Designing a nanobody against the toxin RelE

How does a binder cover a greasy patch that is bordered by charge? That was the problem posed by this site on RelE, an addiction module toxin from the Terrabacteria group. Its helices presented leucine, isoleucine and valine among lysines and glutamates, which are costly to bury without partners.

RelE target sequence: MQIKQTKSFERELKKLVKKHFPITVLKPCLEAIVEQDVLVLKQIKDHALKGNWRGYREFHPARCGNYGKNYDNWIVIYQLDHDELILLLVATGSHEILNQ

Starting nanobody (VHH) sequence: EVQLLESGGGEVQPGGSLRLSCAASGFTISDYAMSWYRQAPGKQREWVSTILFLGTTLYAESVKGRFTISRDNAKNTLYLQMSSLRAEDTAVYYCATTNSARVGSDESDYDYWGQGTLVTVKP

Modelled complex:
Amino acid sequence: MQIKQTKSFERELKKLVKKHFPITVLKPCLEAIVEQDVLVLKQIKDHALKGNWRGYREFHPARCGNYGKNYDNWIVIYQLDHDELILLLVATGSHEILNQ
Amino acid sequence: EVQLLESGGGEVQPGGSLRLSCAASGFTISDYAMSWYRQAPGKQREWVSTILFLGTTLYAESVKGRFTISRDNAKNTLYLQMSSLRAEDTAVYYCATTNSARVGSDESDYDYWGQGTLVTVKP
Repeated sequence: MQIKQTKSFERELKKLVKKHFPITVLKPCLEAIVEQDVLVLKQIKDHALKGNWRGYREFHPARCGNYGKNYDNWIVIYQLDHDELILLLVATGSHEILNQ
Repeated sequence: EVQLLESGGGEVQPGGSLRLSCAASGFTISDYAMSWYRQAPGKQREWVSTILFLGTTLYAESVKGRFTISRDNAKNTLYLQMSSLRAEDTAVYYCATTNSARVGSDESDYDYWGQGTLVTVKP
């Protein structure tokens, strides 16, 4: 499965790097999505979104690390295309990005 | 053990190009953030560029459009392609990495450093 990023995701990720977020925890999260590791997916609260975000999924990357509650407002929004074997990273940031 | 070995430095005329290499052993470079730093004589070490595990690249403003960070995962090697070189680019160049989840332009984020390779841009 190929992992791809939108331009929006790249810009948002760079902002998180500048804020010193623990962005490398994304690696085990993305591996869990690709491998369908149910235990890790439950741990990061991977779930389908509703309403205006129907057809997208979200998870909380910090739950793959040992950060307590410090980054719980940090989410990643993504889509899976199993037919094309693509994991598309769409957006990241605080839960406020869901209001856009 | 983690080891980083830079090569490719040398003398070049202004406007010239060089490609630096950083051969890594003891870990897989595609699993971590990799960075280039440089230190000019009498100056503090400064951040140049970072490549994240996703392949996302970041650059210091002073090198944007002139330098390109890349990697060859099969060779476990990090690169810095430098072009339009200027006298102020003269420095010892270092590659660096860390086990830490946090990465950025702060050199304290990086645990492992190479020995450096000297780039001299003639006046």

A script made each variant by applying one or two swaps to the parent, meaning the best design so far. Every structure and every effect on binding was computed, and none was measured. Residues are numbered sequentially along each chain, without an antibody scheme, and CDR1 to CDR3 are the nanobody's binding loops.

1. Arg102His changed a CDR3 residue that lay against RelE's His20, Pro22 and Tyr71, hydrogen bonding to Tyr71 and the His20 backbone. The swap was predicted to stabilize the complex and was kept. Histidine retained those neighbors and the backbone bond, giving up only the bond to Tyr71. A compact ring may have done much the same job with less flexibility to lose.

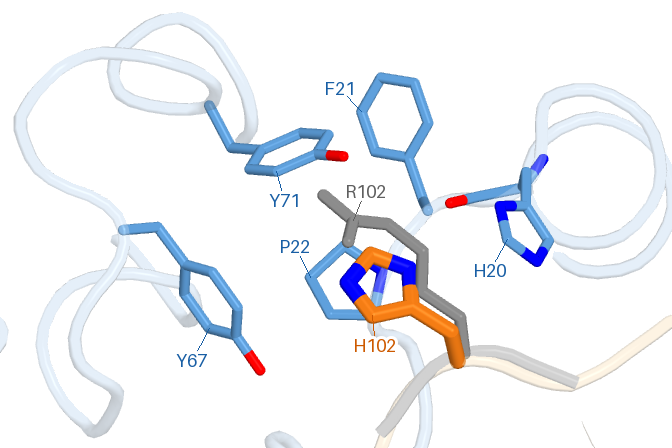
Arg102His near RelE's His20, Pro22 and Tyr71, with the old side chain in gray, the new one in orange and target residues in blue. In every panel, a dashed line is a polar contact in that particular model; the discussion ignores those that don't recur across predictions.

2. Tyr59Gln in CDR2 and Ser105Leu in CDR3 replaced residues with no steady hold on RelE. The pair was expected to enhance affinity, and this variant became the parent. Gln59 made no lasting contact either, while Leu105 grazed the target's Val17 and Lys18. A little extra nonpolar contact may have helped, though neither swap was tested alone.

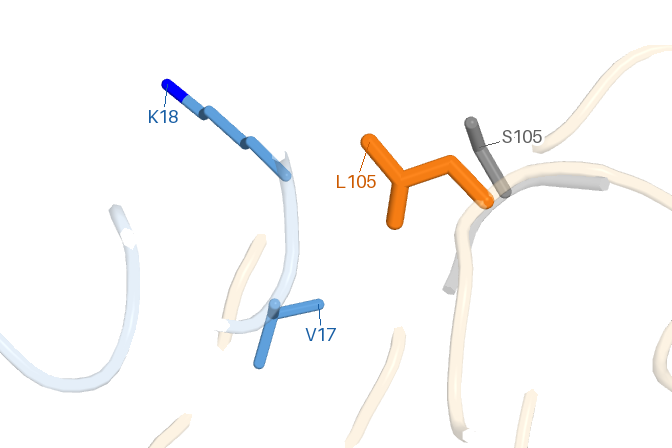
Ser105Leu beside RelE's Val17 and Lys18.

3. Leu52Asp came with Gly104Asn. In CDR2, Leu52 rested on RelE's Leu13 and Val17, while Gly104 in CDR3 brushed the target's Val17 and His20. The variant was predicted to destabilize the complex severely and was dropped. It could not be placed reliably on RelE. Burying a carboxylate against hydrocarbon was a plausible cause, but losing glycine's flexibility could also have mattered.

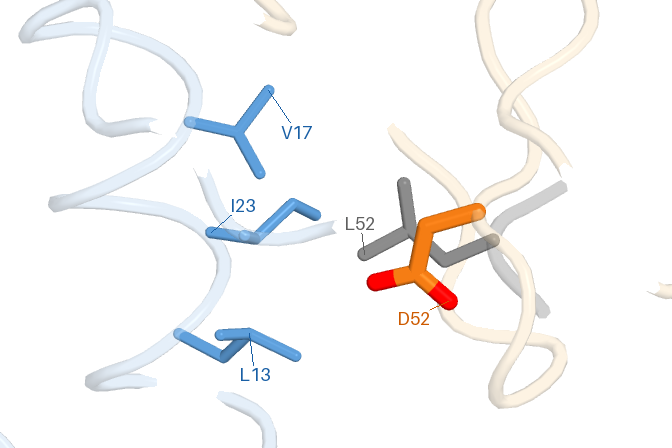
Leu52Asp with RelE's Leu13, Val17 and Ile23.

4. Phe53Arg replaced a CDR2 ring nestled against the target's Thr24, Leu26, Lys27 and Leu30. This was expected to reduce affinity sharply, so the parent stood. No trustworthy binding arrangement emerged. Arginine probably covered the leucines poorly while bringing a positive charge close to the lysine.

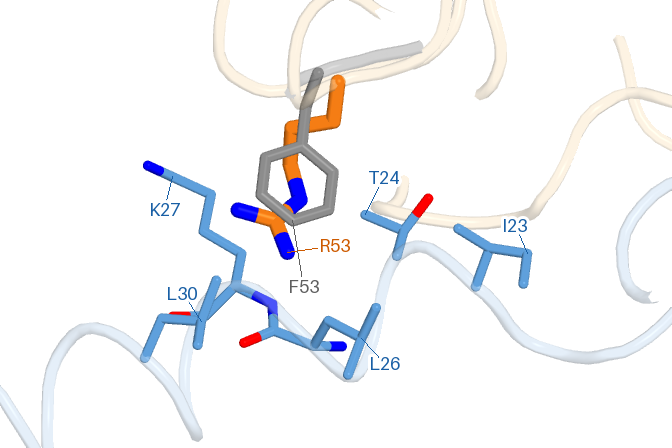
Phe53Arg, with the variant laid onto the parent's pose, beside RelE's Leu26, Lys27 and Leu30.

5. Leu54Thr and Thr56Ser shortened two CDR2 side chains. Leu54 had touched RelE's Gln5 and Leu89 and bonded to Gln5 through its backbone, while Thr56 had bonded to Gln5 and touched the target's Lys14. A large destabilization was predicted, and both were discarded. Thr54 only skimmed the target's Gln5 and Leu13, Ser56 bonded to its Gln5 and Glu10, and the binder's Ala101 lost a backbone bond to RelE's Ile23. The polar contacts apparently could not make up for lost packing.

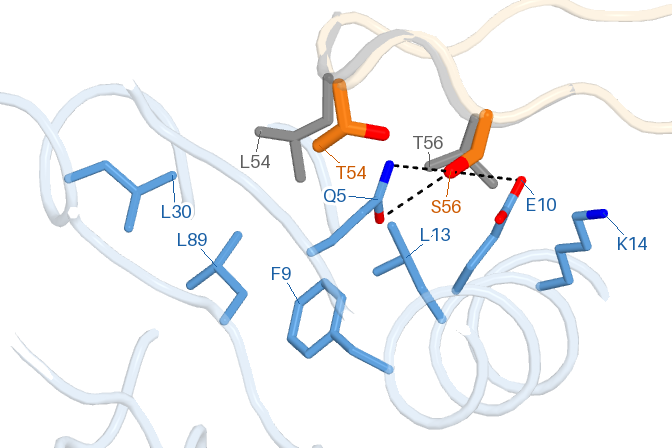
Leu54Thr and Thr56Ser among RelE's Gln5, Glu10, Leu13 and Leu89.

6. Asp31Ser removed a CDR1 salt bridge to RelE's Lys27, and Thr56Leu replaced the threonine that met the target's Gln5 and Lys14. Together they were predicted to stabilize the complex and were carried forward. Ser31 made no steady contact, while Leu56 settled against RelE's Gln5 and Leu89. The binder's Trp47, Phe53 and Leu54 gained the target's Lys14, Ile23 and Ile3 respectively, although Leu52 and Phe53 gave up some earlier partners. Better overall packing may have outweighed the lost polar bonds.

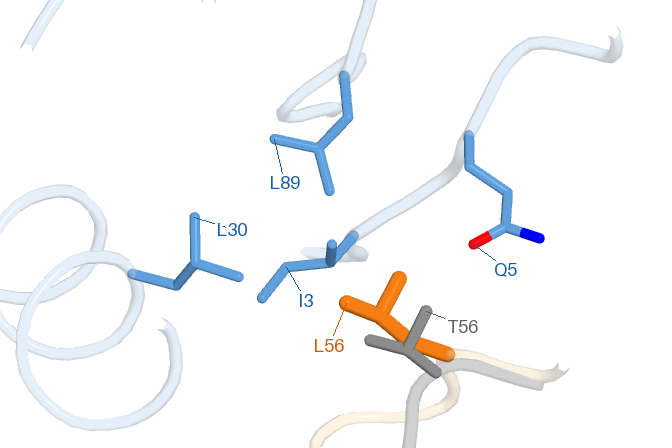
Thr56Leu near RelE's Ile3, Gln5 and Leu89, with the old binder laid onto the new pose.

7. His102Tyr enlarged a ring that sat against RelE's His20, Phe21 and Pro22 and bonded to the His20 backbone. Reduced affinity was expected, and histidine stayed. Tyrosine kept the packing but not the bond, and the binder's Asp109 also lost its hydrogen bond to the target's His20. This loop seemed to need a well-placed polar partner as well as cover.

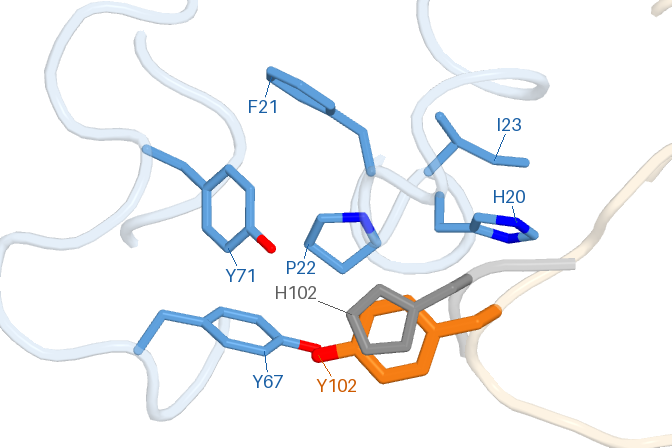
His102Tyr beside RelE's His20, Phe21 and Pro22.

8. Tyr32Asn altered a CDR1 residue that had no persistent contact with RelE. The change was predicted to stabilize the complex, and it joined the parent. Asparagine did not engage the target either, so the contacts offered no explanation.

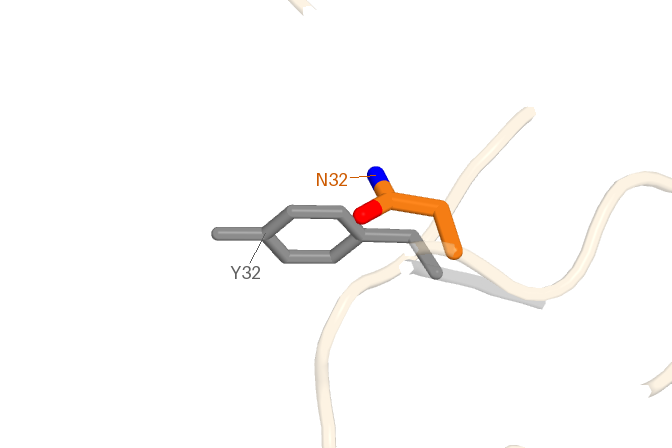
Tyr32Asn, with no target residue close enough to be drawn.

9. Leu54Ile was paired with Asp109Pro. Leu54 now leaned on RelE's Ile3, Lys27 and Leu30, and Asp109 in CDR3 touched and hydrogen bonded to the target's His20. Affinity was expected to be greatly reduced, and the variant was set aside. The nanobody shifted, leaving Ile54 with just a backbone bond to RelE's Gln5 and Pro109 with no steady partner. Either the altered branching or the rigid proline could have been responsible.

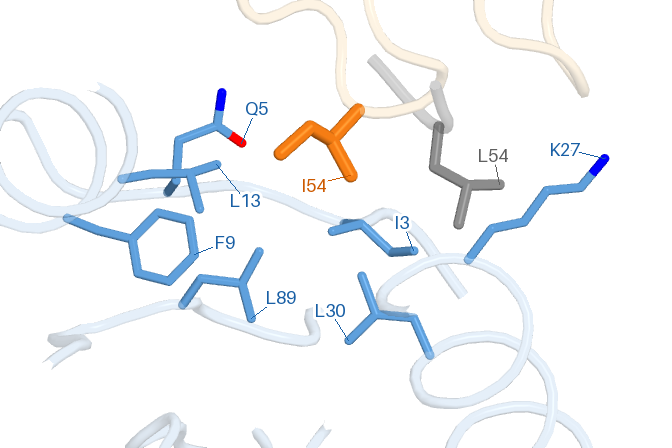
Leu54Ile among RelE's Ile3, Gln5, Lys27 and Leu30.

10. Leu56Trp and Gln59Ala both fell in CDR2. Leu56 lay on RelE's Gln5 and Leu89, and the Gln59 backbone by now bonded to the target's Glu10 and Lys14. The combination was predicted to destabilize the complex strongly and was not kept. Trp56 additionally reached RelE's Phe9 and Leu13, but Ala59 lost contact and the binder's Phe53 and Leu54 shed some packing. The bulky indole may have displaced its neighbors, though its effect was not isolated.

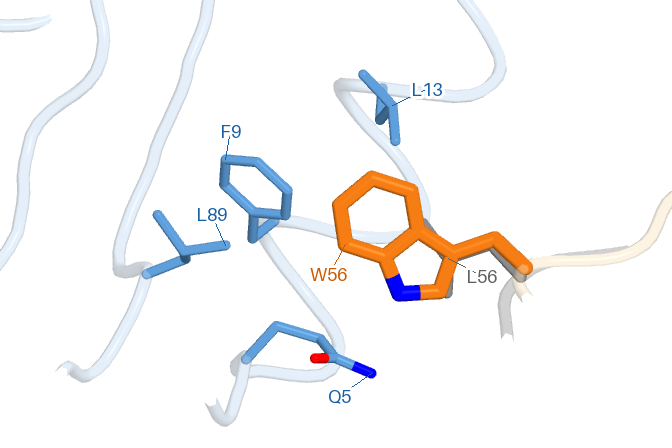
Leu56Trp with RelE's Gln5, Phe9, Leu13 and Leu89, the old binder laid onto the new pose.

11. Asp106Ile replaced a CDR3 residue in only glancing contact with RelE's His20. A steep reduction in affinity was expected, leaving the parent unchanged. Ile106 found no partner, the binder's Ala101 lost its backbone pairing with the target's Ile23 and Thr24, and Leu58 in CDR2 came off RelE's Val17. The aspartate may therefore have helped to shape CDR3.

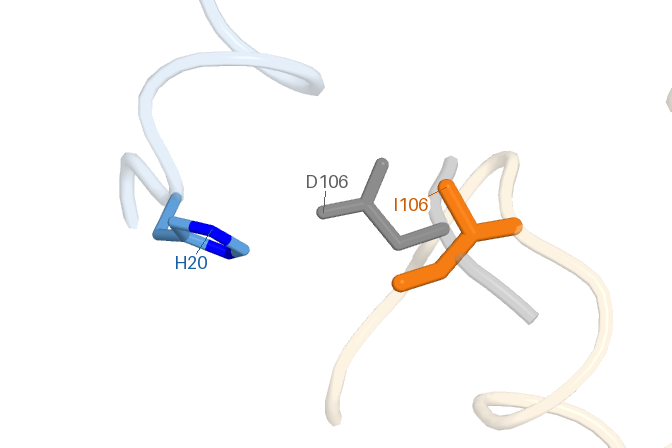
Asp106Ile near RelE's His20.

12. Ala101Ser and His102Ser changed adjacent CDR3 residues. Ala101 paired backbone to backbone with RelE's Ile23 and Thr24, while His102 held the target loop from His20 to Pro22. The swaps were predicted to destabilize the complex and were dropped. Ser101 merely brushed RelE's Thr24, and Ser102 had no steady contact. Serine was probably too small to replace the ring, though either swap could have disturbed the pairing.

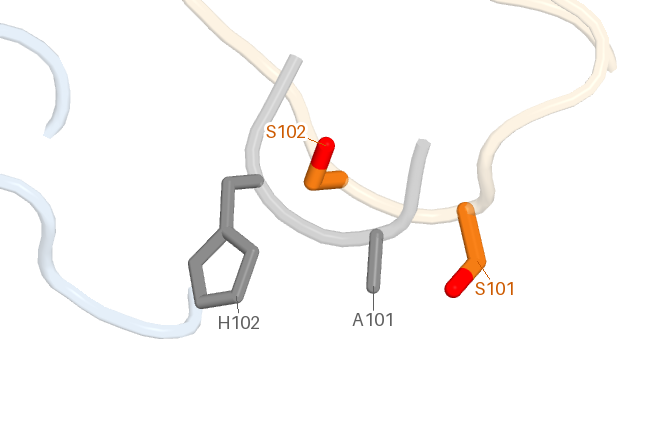
Ala101Ser and His102Ser, with the old binder laid onto the new pose and no target residue near enough to draw.

13. Asp109Tyr exchanged the carboxylate that bonded to RelE's His20 for an aromatic ring. It was expected to reduce affinity, so aspartate remained. Tyr109 did not hold the target, and the binder's Leu56, Leu58 and Ala101 also lost contacts. As with proline here, losing a short hydrogen bond acceptor likely contributed.

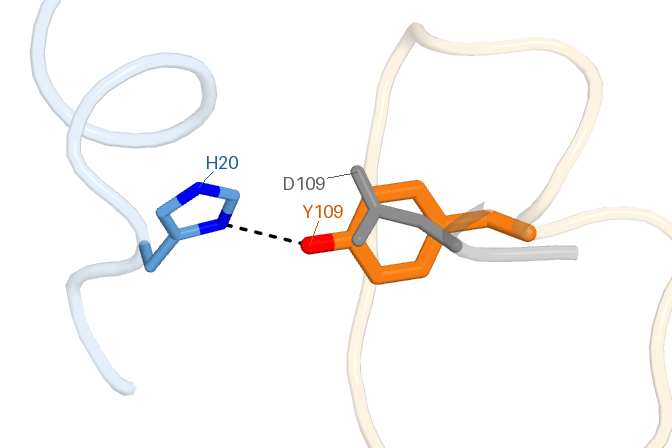
Asp109Tyr beside RelE's His20.

14. Ala101Gly trimmed the residue paired with the backbone of RelE's Ile23 and Thr24, while Leu105Thr replaced a leucine now lying across the target's Lys14, Val17 and Lys18. The predicted destabilization was large, and neither was adopted. The nanobody moved, with Gly101 only grazing RelE's Thr24 and Thr105 its Val17. A floppier loop and less nonpolar cover were both plausible causes.

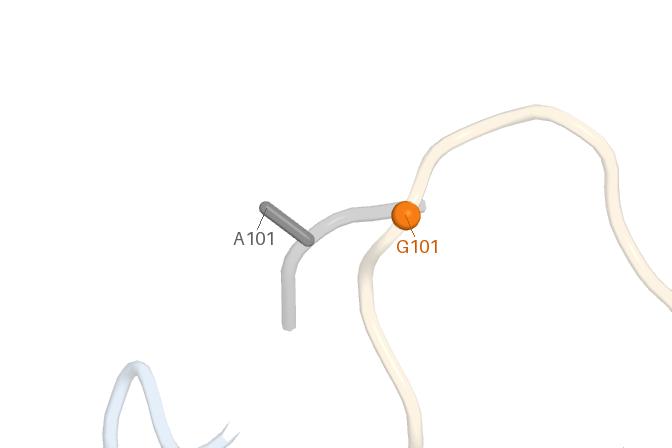
Ala101Gly, with the old binder laid onto the new pose and no target residue within drawing range.

15. Leu54Val shortened the side chain that reached RelE's Ile3, Lys27 and Leu30. This variant was expected to have reduced affinity and was passed over. Valine kept the latter two contacts but missed Ile3, and the binder's Phe53 slipped off the target's Leu26. Leucine's reach and shape seemed to matter, consistent with the threonine and isoleucine variants.

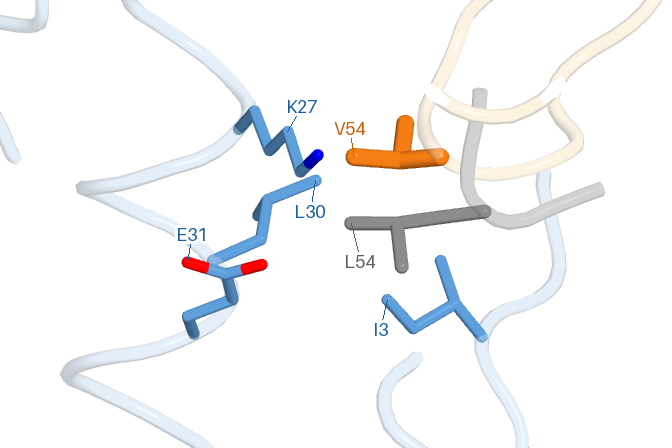
Leu54Val among RelE's Ile3, Lys27, Leu30 and Glu31.

16. Leu52Ile and Thr57Asn changed CDR2, where Leu52 now touched RelE's Ile23 and the Thr57 backbone bonded to the target's Gln5. They were predicted to destabilize the complex greatly, and the parent was retained. Both new residues preserved those contacts, although the binder's Ala101 lost a bond to RelE's Thr24 and the binder's Val103 left the target's Val17. These modest changes did not readily explain so large an effect.

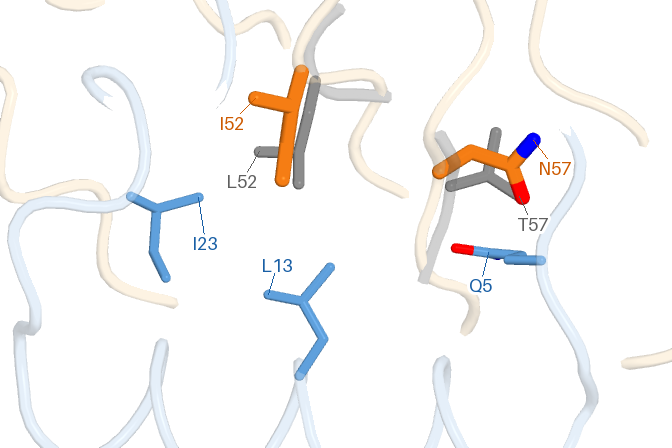
Leu52Ile and Thr57Asn with RelE's Gln5, Leu13 and Ile23.

The best design was variant 8, carrying Asp31Ser, Tyr32Asn, Thr56Leu, Tyr59Gln, Arg102His and Ser105Leu. Its interface was modelled confidently, and together its swaps were expected to enhance affinity greatly over the start.

Final sequence: EVQLLESGGGEVQPGGSLRLSCAASGFTISSNAMSWYRQAPGKQREWVSTILFLGLTLQAESVKGRFTISRDNAKNTLYLQMSSLRAEDTAVYYCATTNSAHVGLDESDYDYWGQGTLVTVKP

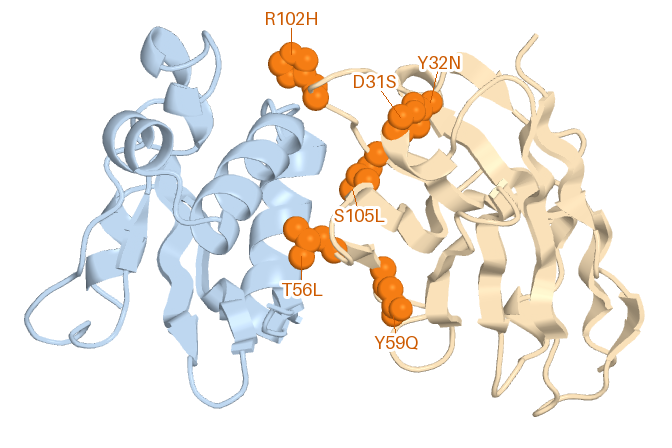
The whole final complex, with RelE in pale blue, the nanobody in pale orange and side chains that differ from the start as orange spheres.

The predictions favored a nonpolar CDR2 of closely fitted shape. Leu52, Phe53 and Leu54 covered RelE's Ile3 and its helix from Ile23 to Leu30, while Leu56 met the target's Gln5 and Leu89. On the other helix, the binder's Leu58, Val103 and Leu105 gathered around RelE's Val17. Beside them, the target's Lys14 lay against framework Trp47 and formed a salt bridge with framework Glu61, though neither framework position was varied.

In CDR3, the predictions favored precise polar contacts: Ala101 for backbone pairing with RelE's Ile23 and Thr24, and a compact His102 and short, acidic Asp109 for its His20. They also favored Asp106, and Asn32 in CDR1, despite little or no direct contact.

Single swaps argued against arginine at binder position 53, a shorter side chain at 54, tyrosine at 102 or 109, and isoleucine at 106. Paired swaps warned, less specifically, against charge at 52, isoleucine at 52 or 54, tryptophan at 56, replacing Ala101, and small polar residues where the leucines sat.